# Shaping an antibody Fv against an aphid homeodomain-only protein

A glutamate near the end of a helix stands out at this site on the homeodomain-only protein of Aphidinae, because both chains of the starting antibody meet it. Around it lie other acidic residues, hydrophobic patches and a short loop.

Target sequence: MDFSNKAANNNIPLSDEVLEVLESQFNKVKTLHSTDLEIIAAELGVRDNDVKMWYTNRLAAWRRSQGLSDCFGQL

Starting Fv: VH: QVQLVQSGAEVKKPGASVKVSCKAFGYTFTDNVMHWVRQAPGQGLEWVGWIDPKKGYTRYAQKFQGRVTMTRDTSISTAYMELSRLRSDDTAVYYCARLKMGRGPRLDSWGQGTMVTVSS VL: DIQMTQSPSSVSASVGDRVTIACQASQYIRSFLNWYQQRPGKAPQLLIYAASNLASGVPSRFSGSGSGTDFTLTINSLQPEDFATYYCQQALLPPWTFGGGTKLEIK

Here is the predicted structure of the unmutated complex.
């Protein structure tokens, strides 16, 4: 969580409060379409590009954690 | 300065529709979501919904789903709220309010309000 | 829907008094709570956002506190212009529900 969310938010101007909401949405649904992200951005009052960038980074971090887990699953 | 100027008071009969306008000044209209909030006489504030003027996305309170339509005309920086099949309990002041972007979502600028009276 | 309960519904106080208004959410809303002031016959105006941040131009006698479900608006050294109705609002999930309001009357 802390590492993944921090890496996802690198150089993106999102407040801690917004990050908490985004993380909650990601935990509910790993696959979010562009329209979903734009609607979330509208509700939170942030730029849709910032949310999309956050999502891209967050998904990548999650995939790395899953791949690392799978790779080392028998360690 | 940010200013939201709404259309004038309306008197309507039950079953009619009303369309309230909200013209924005002092900021780039498409940069902020617009909320609509109403207040019946002597009562509290009730959230109606929002419109994102950039792409026209909307979200309505369940209570108004099917009766409210929010639109905008970006060429004149104006948001609209239309409420159909009016009832006497729709009598209220209707406000537009701008959602402030950035930290914590909040309604930082409000229109002066539009009184809509529904009576036989 | 997240229900917002304000208390008291009304309060009378004198100029110079300290007044405290409470707002409780029916579920955890972190710090996604705003406070608005509405003077008679006027539109609401933002006072506090994200539980504790003063909006631009709001006098320092206003303060907000709380997180989770329990929130407080405090007015120190009450002034005549503070005669108004105060509303809390949760801003976490649609619908963006408001509290029932607290009417502040100056003695």
């Amino acid at each position: 969580m802390d590492f993944s969310n921090k890496a996802a938010n690198n150089n993106i101007p999102l407040s801690d409060e917004v990050l908490e909401v985004l993380e909650s949405q990601f935990n509910k649904v790993k696959t979010l379409h562009s329209t979903d992200l734009e609607i979330i951005a509208a509700e939170l009052g942030v730029r849709d590009n910032d949310v999309k960038m956050w999502y891209t980074n967050r998904l990548a971090a999650w995939r790395r954690s899953q791949g690392l887990s799978d790779c080392f699953g028998q360690l | 300065q940010v200013q939201l100027v709404q259309s004038g008071a309306e008197v309507k009969k039950p079953g009619a529709s009303v369309k309230v306008s909200c013209k924005a000044f002092g900021y780039t209209f498409t940069d902020n979501v617009m909320h609509w909030v109403r207040q019946a006489p002597g009562q509290g504030l009730e959230w109606v919904g929002w419109i994102d003027p950039k792409k026209g996305y909307t979200r309505y309170a369940q209570k108004f789903q099917g009766r409210v339509t929010m639109t905008r005309d970006t060429s004149i920086s104006t948001a609209y709220m239309e409420l159909s099949r009016l009832r006497s309990d729709d009598t209220a002041v209707y406000y537009c309010a701008r959602l402030k972007m950035g930290r914590g979502p909040r309604l930082d600028s409000w229109g002066q309000g539009t009184m809509v009276t529904v009576s036989s | 829907d997240i229900q917002m309960t304000q208390s008291p519904s009304s309060v009378s106080a004198s100029v110079g008094d300290r007044v405290t208004i409470a707002c409780q959410a029916s579920q955890y809303i972190r710090s996604f709570l705003n406070w608005y002031q509405q003077r008679p016959g006027k539109a609401p105006q933002l006072l506090i956002y994200a539980a504790s941040n003063l909006a631009s131009g709001v006098p320092s006698r206003f303060s907000g506190s709380g997180s989770g479900t329990d929130f407080t608006l405090t007015i120190n050294s009450l002034q005549p212009e503070d005669f108004a109705t105060y509303y809390c609002q949760q801003a976490l999930l649609p619908p963006w529900t408001f509290g029932g309001g607290t009417k502040l009357e100056i003695k």

Residues are numbered sequentially along each chain, without an antibody numbering scheme. All structures and outcomes here are predictions from a model, and none has been checked by experiment.

That glutamate is target E43. It forms a salt bridge with heavy-chain R59 and lies against heavy-chain W50 and light-chain P94 and W96. CDR-H2 covers the helix leading up to it, CDR-H3 meets the loop at target G45, and CDR-L1 reaches a second helix at target E17, E20 and V21.

## 1. Heavy-chain W50L and light-chain F32R

The first candidate, with heavy-chain W50L and light-chain F32R, comes out far behind the starting design in the prediction. The tryptophan rests against target I39, A42 and E43, and the phenylalanine against target E17 and V21. With both replaced, the model finds no reliable placement for the antibody. Leucine offers less surface and arginine brings charge to a partly hydrophobic patch, so either swap could be responsible.

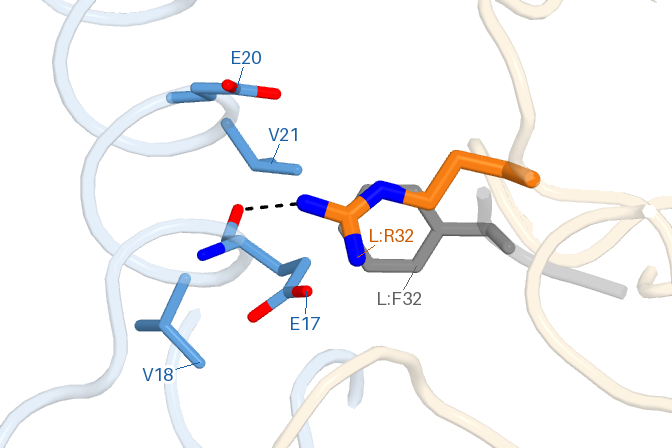
Light-chain F32R is shown near target E17, V18, E20 and V21, with the old side chain gray, the new one orange and the target residues blue. In every panel, a dashed line is a polar contact in that particular model; the discussion ignores those that don't recur across predictions.

## 2. Heavy-chain Y57F and R59L

Pairing heavy-chain Y57F with R59L is greatly inferior by the score. The tyrosine lies along target T35, E38 and I39 and hydrogen-bonds to E38, while the arginine pairs with target E43. The swaps remove a hydroxyl and a positive charge, plausibly depriving these glutamates of partners, but the new complex is too uncertain to inspect.

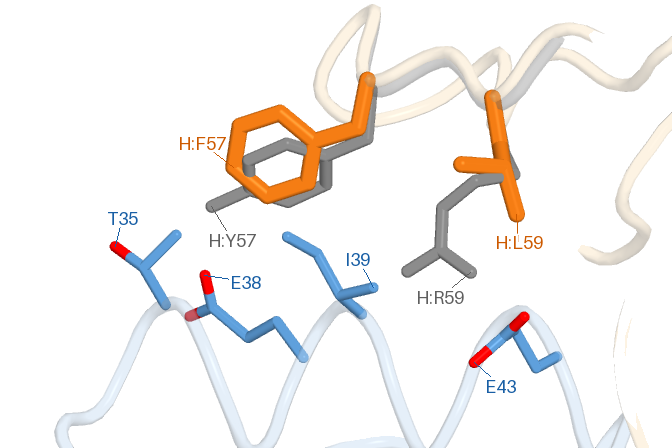
Heavy-chain Y57F and R59L are overlaid on the earlier pose, beside target T35, E38, I39 and E43.

## 3. Heavy-chain R59N

On its own, heavy-chain R59N is computed to be strongly unfavorable. Asparagine is polar, but being short and neutral it cannot reproduce the salt bridge to target E43. No dependable pose emerges, which suggests that arginine's reach or charge matters here.

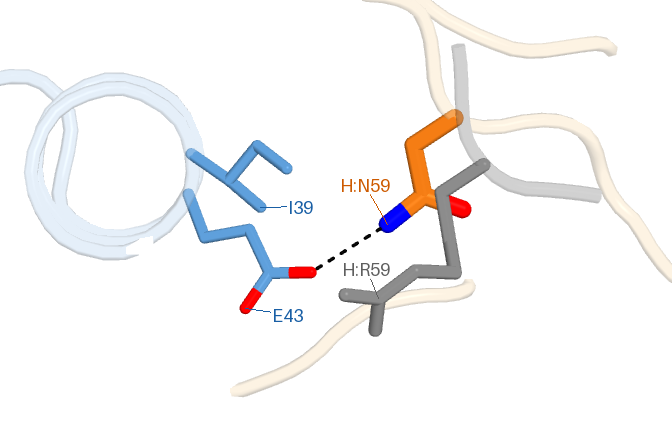
Heavy-chain R59N appears with target I39 and E43.

## 4. Heavy-chain R106Q and light-chain W96R

With heavy-chain R106Q and light-chain W96R, the candidate comes out ahead and becomes the best design so far. Where the tryptophan simply leaned on target E43, the new arginine forms a salt bridge with its side chain and a hydrogen bond to its backbone. Heavy-chain W50 also gains a hydrogen bond to that glutamate, while packing is lost between heavy-chain K55 and target E38 and between heavy-chain M101 and target G45.

Heavy-chain position 106 has no persistent target contact before or after. The new charge pair is therefore the likelier explanation, although the two swaps are not separated.

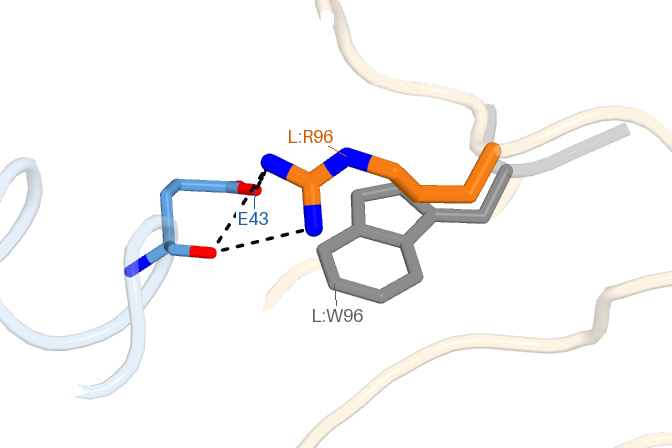
Light-chain W96R is shown beside target E43.

## 5. Heavy-chain K55A and M101N

Heavy-chain K55A with M101N is inferior by the score to candidate 4. Alanine gives up the lysine's salt bridge to target E38. Asparagine only grazes target G45, V46 and R47, whereas methionine sat firmly against V46 and R47. The cost may come from lost charge pairing, looser packing or both.

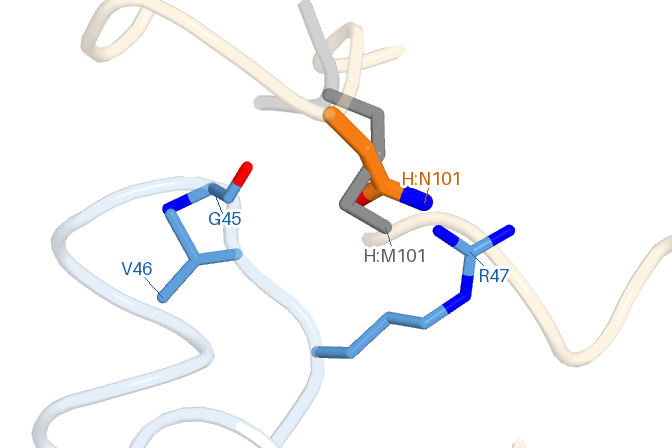
Heavy-chain M101N is drawn with target G45, V46 and R47.

## 6. Heavy-chain L99A and light-chain R96W

Combining heavy-chain L99A with the reversion light-chain R96W puts this candidate behind in the prediction. Alanine loses the leucine's contact with target G45, and tryptophan trades the polar bonds to target E43 for simple packing. Heavy-chain M101 regains contact with target G45, apparently without making up the difference. The result fits a useful role for the arginine, though the shortened leucine may contribute.

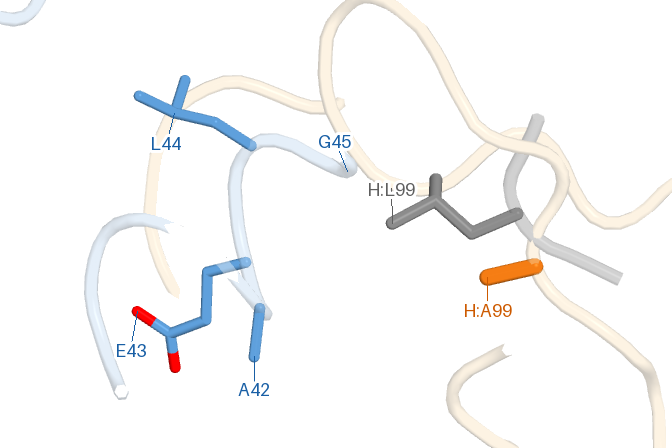
Heavy-chain L99A is shown near target A42, E43, L44 and G45.

## 7. Light-chain P94Y

The single swap light-chain P94Y is computed to be highly unfavorable. Proline fits against target E43, but with tyrosine the antibody has no convincing placement. The large ring may crowd this part of the interface.

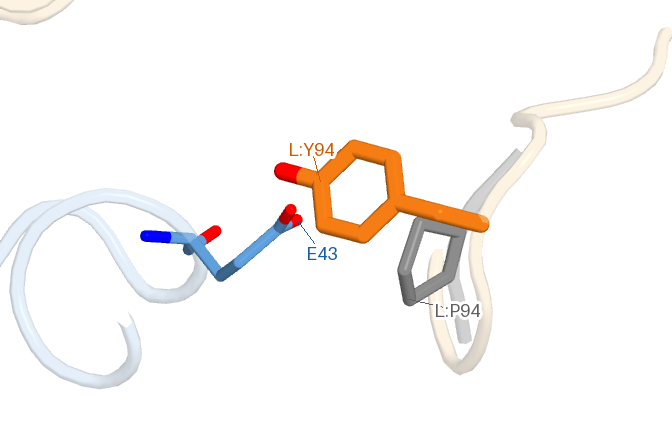
Light-chain P94Y is superimposed on the earlier pose next to target E43.

## 8. Heavy-chain L99M

Heavy-chain L99M is about level with the best design so far and is not carried forward. Methionine lies against target G45 as leucine does. Both are hydrophobic and similar in size, so they probably cover the glycine about equally well.

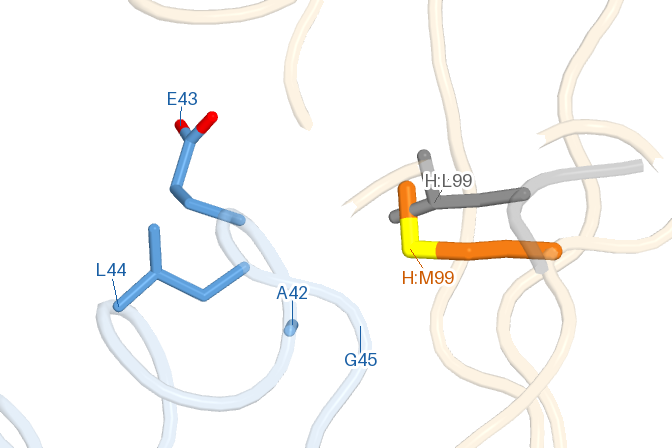
Heavy-chain L99M appears alongside target A42, E43, L44 and G45.

## 9. Heavy-chain G102D and light-chain R96F

This candidate carries heavy-chain G102D and light-chain R96F and falls far behind in the prediction. Beforehand, the glycine makes a backbone-to-backbone hydrogen bond with target G45, and the arginine engages target E43. Afterward, no pose can be trusted. Phenylalanine cannot supply the arginine's polar bonds, and aspartate adds negative charge near an acidic surface, so both swaps are plausible causes.

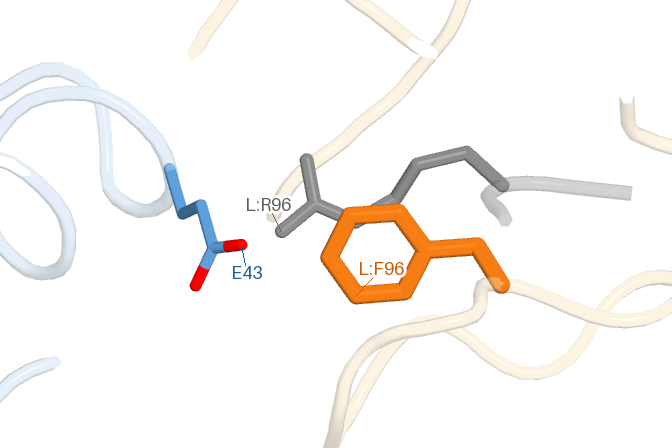
Light-chain R96F is drawn with target E43.

## 10. Heavy-chain Y57K and R59T

By the score, heavy-chain Y57K with R59T is far inferior. Lysine might seem suited to target E38, but it lacks the ring that spans target T35, E38 and I39. Threonine, meanwhile, cannot form the salt bridge to target E43. The model leaves the new contacts unresolved. Since replacing the arginine alone was very costly in candidate 3, the lysine cannot be judged separately.

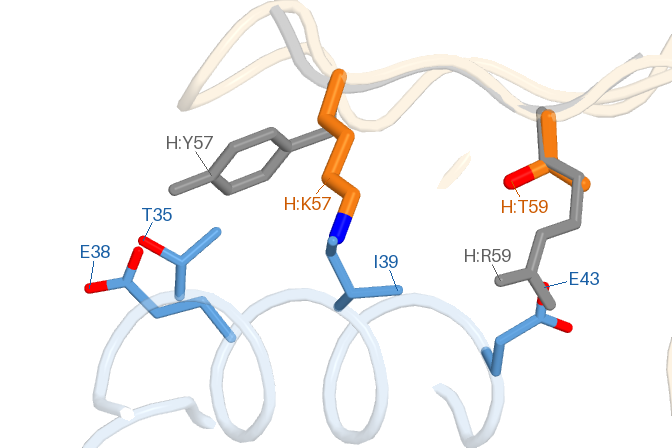
Heavy-chain Y57K and R59T are laid onto the earlier pose, with target T35, E38, I39 and E43.

## 11. Heavy-chain G102D and light-chain F32H

Together, heavy-chain G102D and light-chain F32H are computed to be very unfavorable. The glycine bonded to target G45 is again replaced, and the ring against target E17 and V21 becomes smaller and more polar. Histidine may suit the valine less well, but with no reliable structure and a second swap present, this remains conjecture.

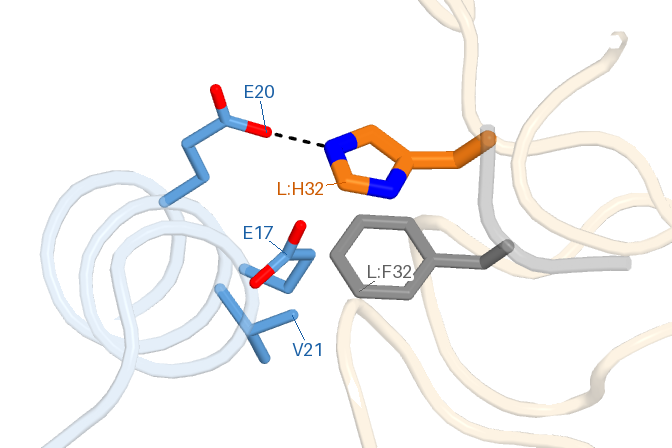
Light-chain F32H is shown with target E17, E20 and V21.

## 12. Light-chain P94N

Light-chain P94N is superior by the score and joins the swaps of candidate 4 in the best design so far. Proline could only press against target E43, whereas asparagine donates a hydrogen bond to it. Heavy-chain W50 loses its own hydrogen bond to that glutamate. Set beside the tyrosine result, this suggests that the position suits a compact donor.

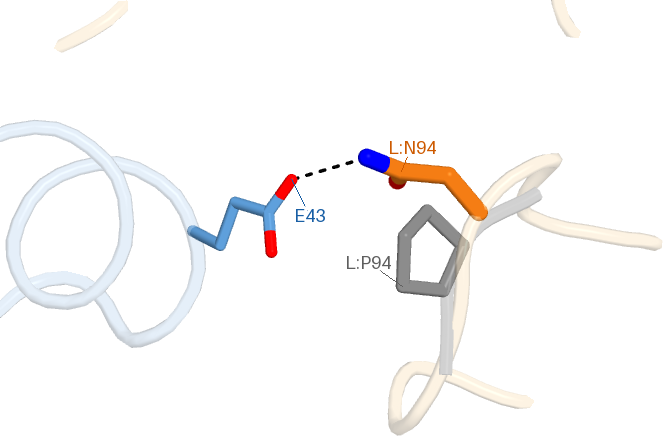
Light-chain P94N appears next to target E43.

## 13. Heavy-chain L99M and light-chain N94A

Heavy-chain L99M plus light-chain N94A comes out behind candidate 12. Methionine keeps the contact with target G45, but alanine merely brushes target E43. That glutamate gains a hydrogen bond from heavy-chain W50 and a salt bridge from heavy-chain R59, which leaves target I39. Because the methionine made little difference earlier, the missing asparagine hydrogen bond is the probable cause.

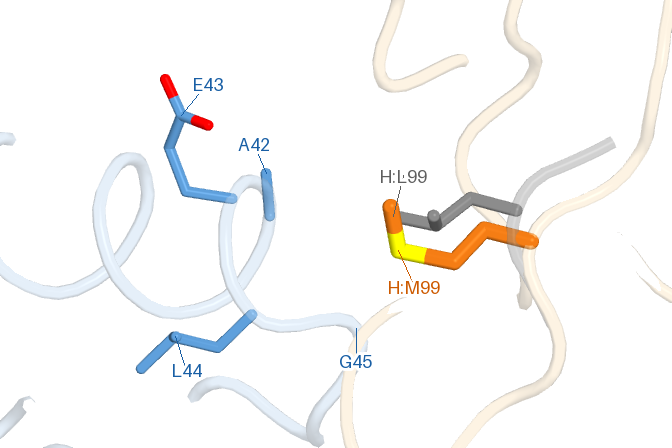
Heavy-chain L99M is drawn beside target A42, E43, L44 and G45.

## 14. Heavy-chain R103W and light-chain R96N

The prediction places heavy-chain R103W with light-chain R96N far behind. In the best design so far, the heavy-chain arginine just skims target S15, and the light-chain arginine hydrogen-bonds to the backbone of target E43. The candidate has no well-defined pose. Removing two positive charges may weaken the expected attraction to this acidic site, and tryptophan's bulk may also disturb CDR-H3.

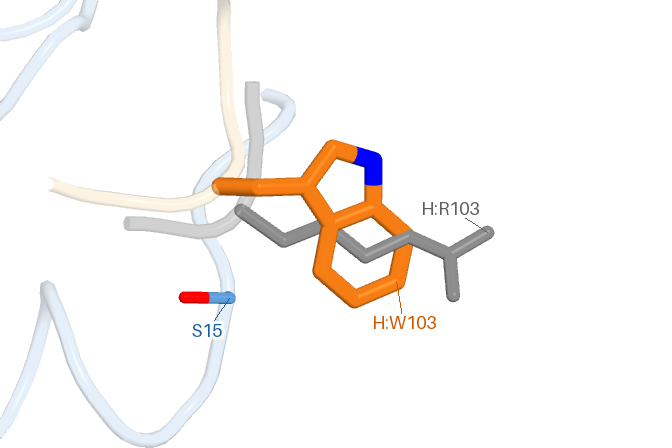
Heavy-chain R103W is shown near target S15.

## 15. Heavy-chain G102D

Tested alone, heavy-chain G102D is greatly inferior by the score. The glycine's hydrogen bond to target G45 uses only backbone atoms, yet with aspartate the model cannot settle on a complex. A side chain may crowd the loop, restrict its shape or bring repulsive charge. This swap could by itself account for candidates 9 and 11, which therefore say little about their light-chain swaps.

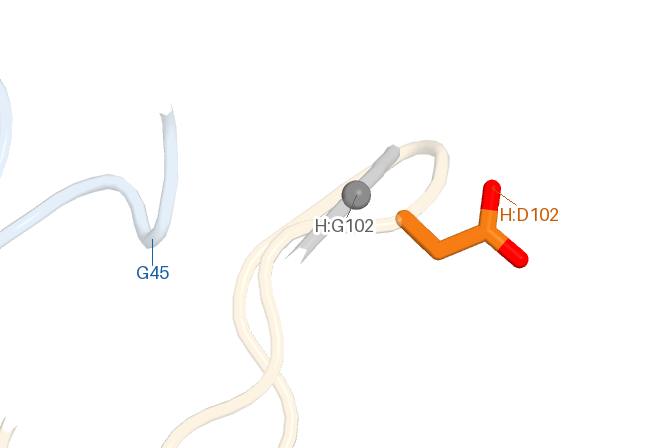
Heavy-chain G102D is overlaid on the earlier pose beside target G45.

## 16. Heavy-chain D52L and light-chain R30S

Heavy-chain D52L with light-chain R30S is computed to be favorable, and both swaps are kept. The aspartate had only a glancing contact with target A42, and leucine has no lasting one. Serine gives up the arginine's packing and salt bridge with target E20, scarcely reaching E17 and E20. Elsewhere, heavy-chain W50 regains its hydrogen bond to target E43, and heavy-chain M101 shifts from target V46 and R47 to A41 and A42.

The contacts at the swapped positions do not explain the gain. Removing a negative charge near an acidic helix may help, as may the rearrangement, but neither swap can be credited alone.

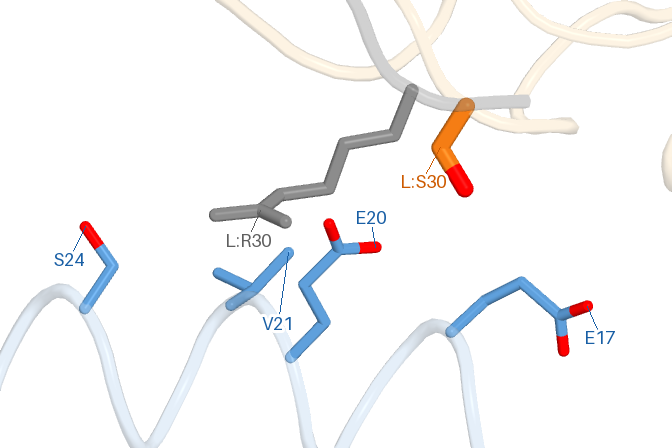
Light-chain R30S appears with target E17, E20, V21 and S24.

## 17. Heavy-chain L99M

Added to candidate 16, heavy-chain L99M leaves the prediction essentially unchanged. Either side chain rests on target G45, again suggesting that the two are interchangeable here. Leucine stays.

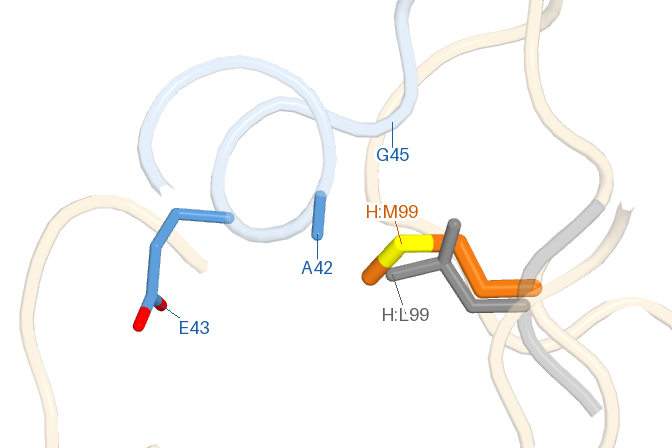
Heavy-chain L99M is shown with target A42, E43 and G45.

## The resulting design

Candidate 16 is the best overall and is far superior by the score to the starting Fv. It carries heavy-chain D52L and R106Q and light-chain R30S, P94N and W96R.

Final Fv: VH: QVQLVQSGAEVKKPGASVKVSCKAFGYTFTDNVMHWVRQAPGQGLEWVGWILPKKGYTRYAQKFQGRVTMTRDTSISTAYMELSRLRSDDTAVYYCARLKMGRGPQLDSWGQGTMVTVSS VL: DIQMTQSPSSVSASVGDRVTIACQASQYISSFLNWYQQRPGKAPQLLIYAASNLASGVPSRFSGSGSGTDFTLTINSLQPEDFATYYCQQALLNPRTFGGGTKLEIK

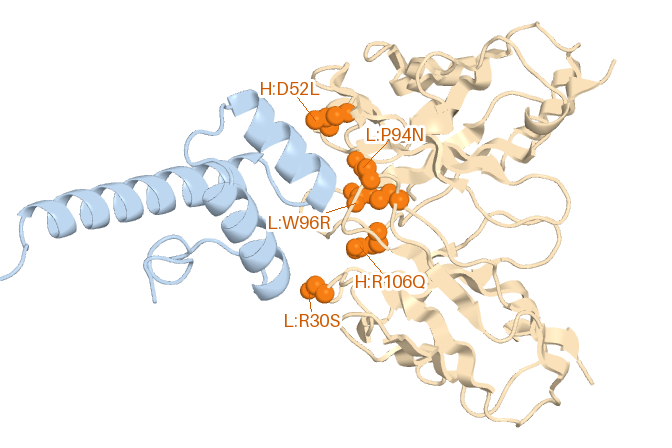
The whole final complex is shown with the target pale blue, the binder pale orange and the side chains that differ from the start as orange spheres.

## What this target wants from a binder

The predictions favor polar partners around target E43: arginine at light-chain 96 for its charge and backbone, and a compact donor such as asparagine at light-chain 94. Along the same helix, they favor retaining the aromatic heavy-chain W50 and Y57, with heavy-chain K55 paired to target E38, although these were changed only alongside other residues. Heavy-chain R59 ends up against target I39 without its original salt bridge, yet every candidate that replaced it fell far behind.

At target G45, the favored design uses backbone hydrogen bonds from heavy-chain G102, R103 and G104, supported by leucine or methionine at heavy-chain 99 and methionine at 101. Light-chain F32 supplies a hydrophobic ring against target E17, V18, V21 and L44. Light-chain Y28 hydrogen-bonds to target E20, where a salt bridge appears dispensable.

The predictions argue most directly against aspartate at heavy-chain 102, tyrosine at light-chain 94 and asparagine at heavy-chain 59. Less directly, they discourage removing the aromatic rings of CDR-H2 or the arginine at light-chain 96.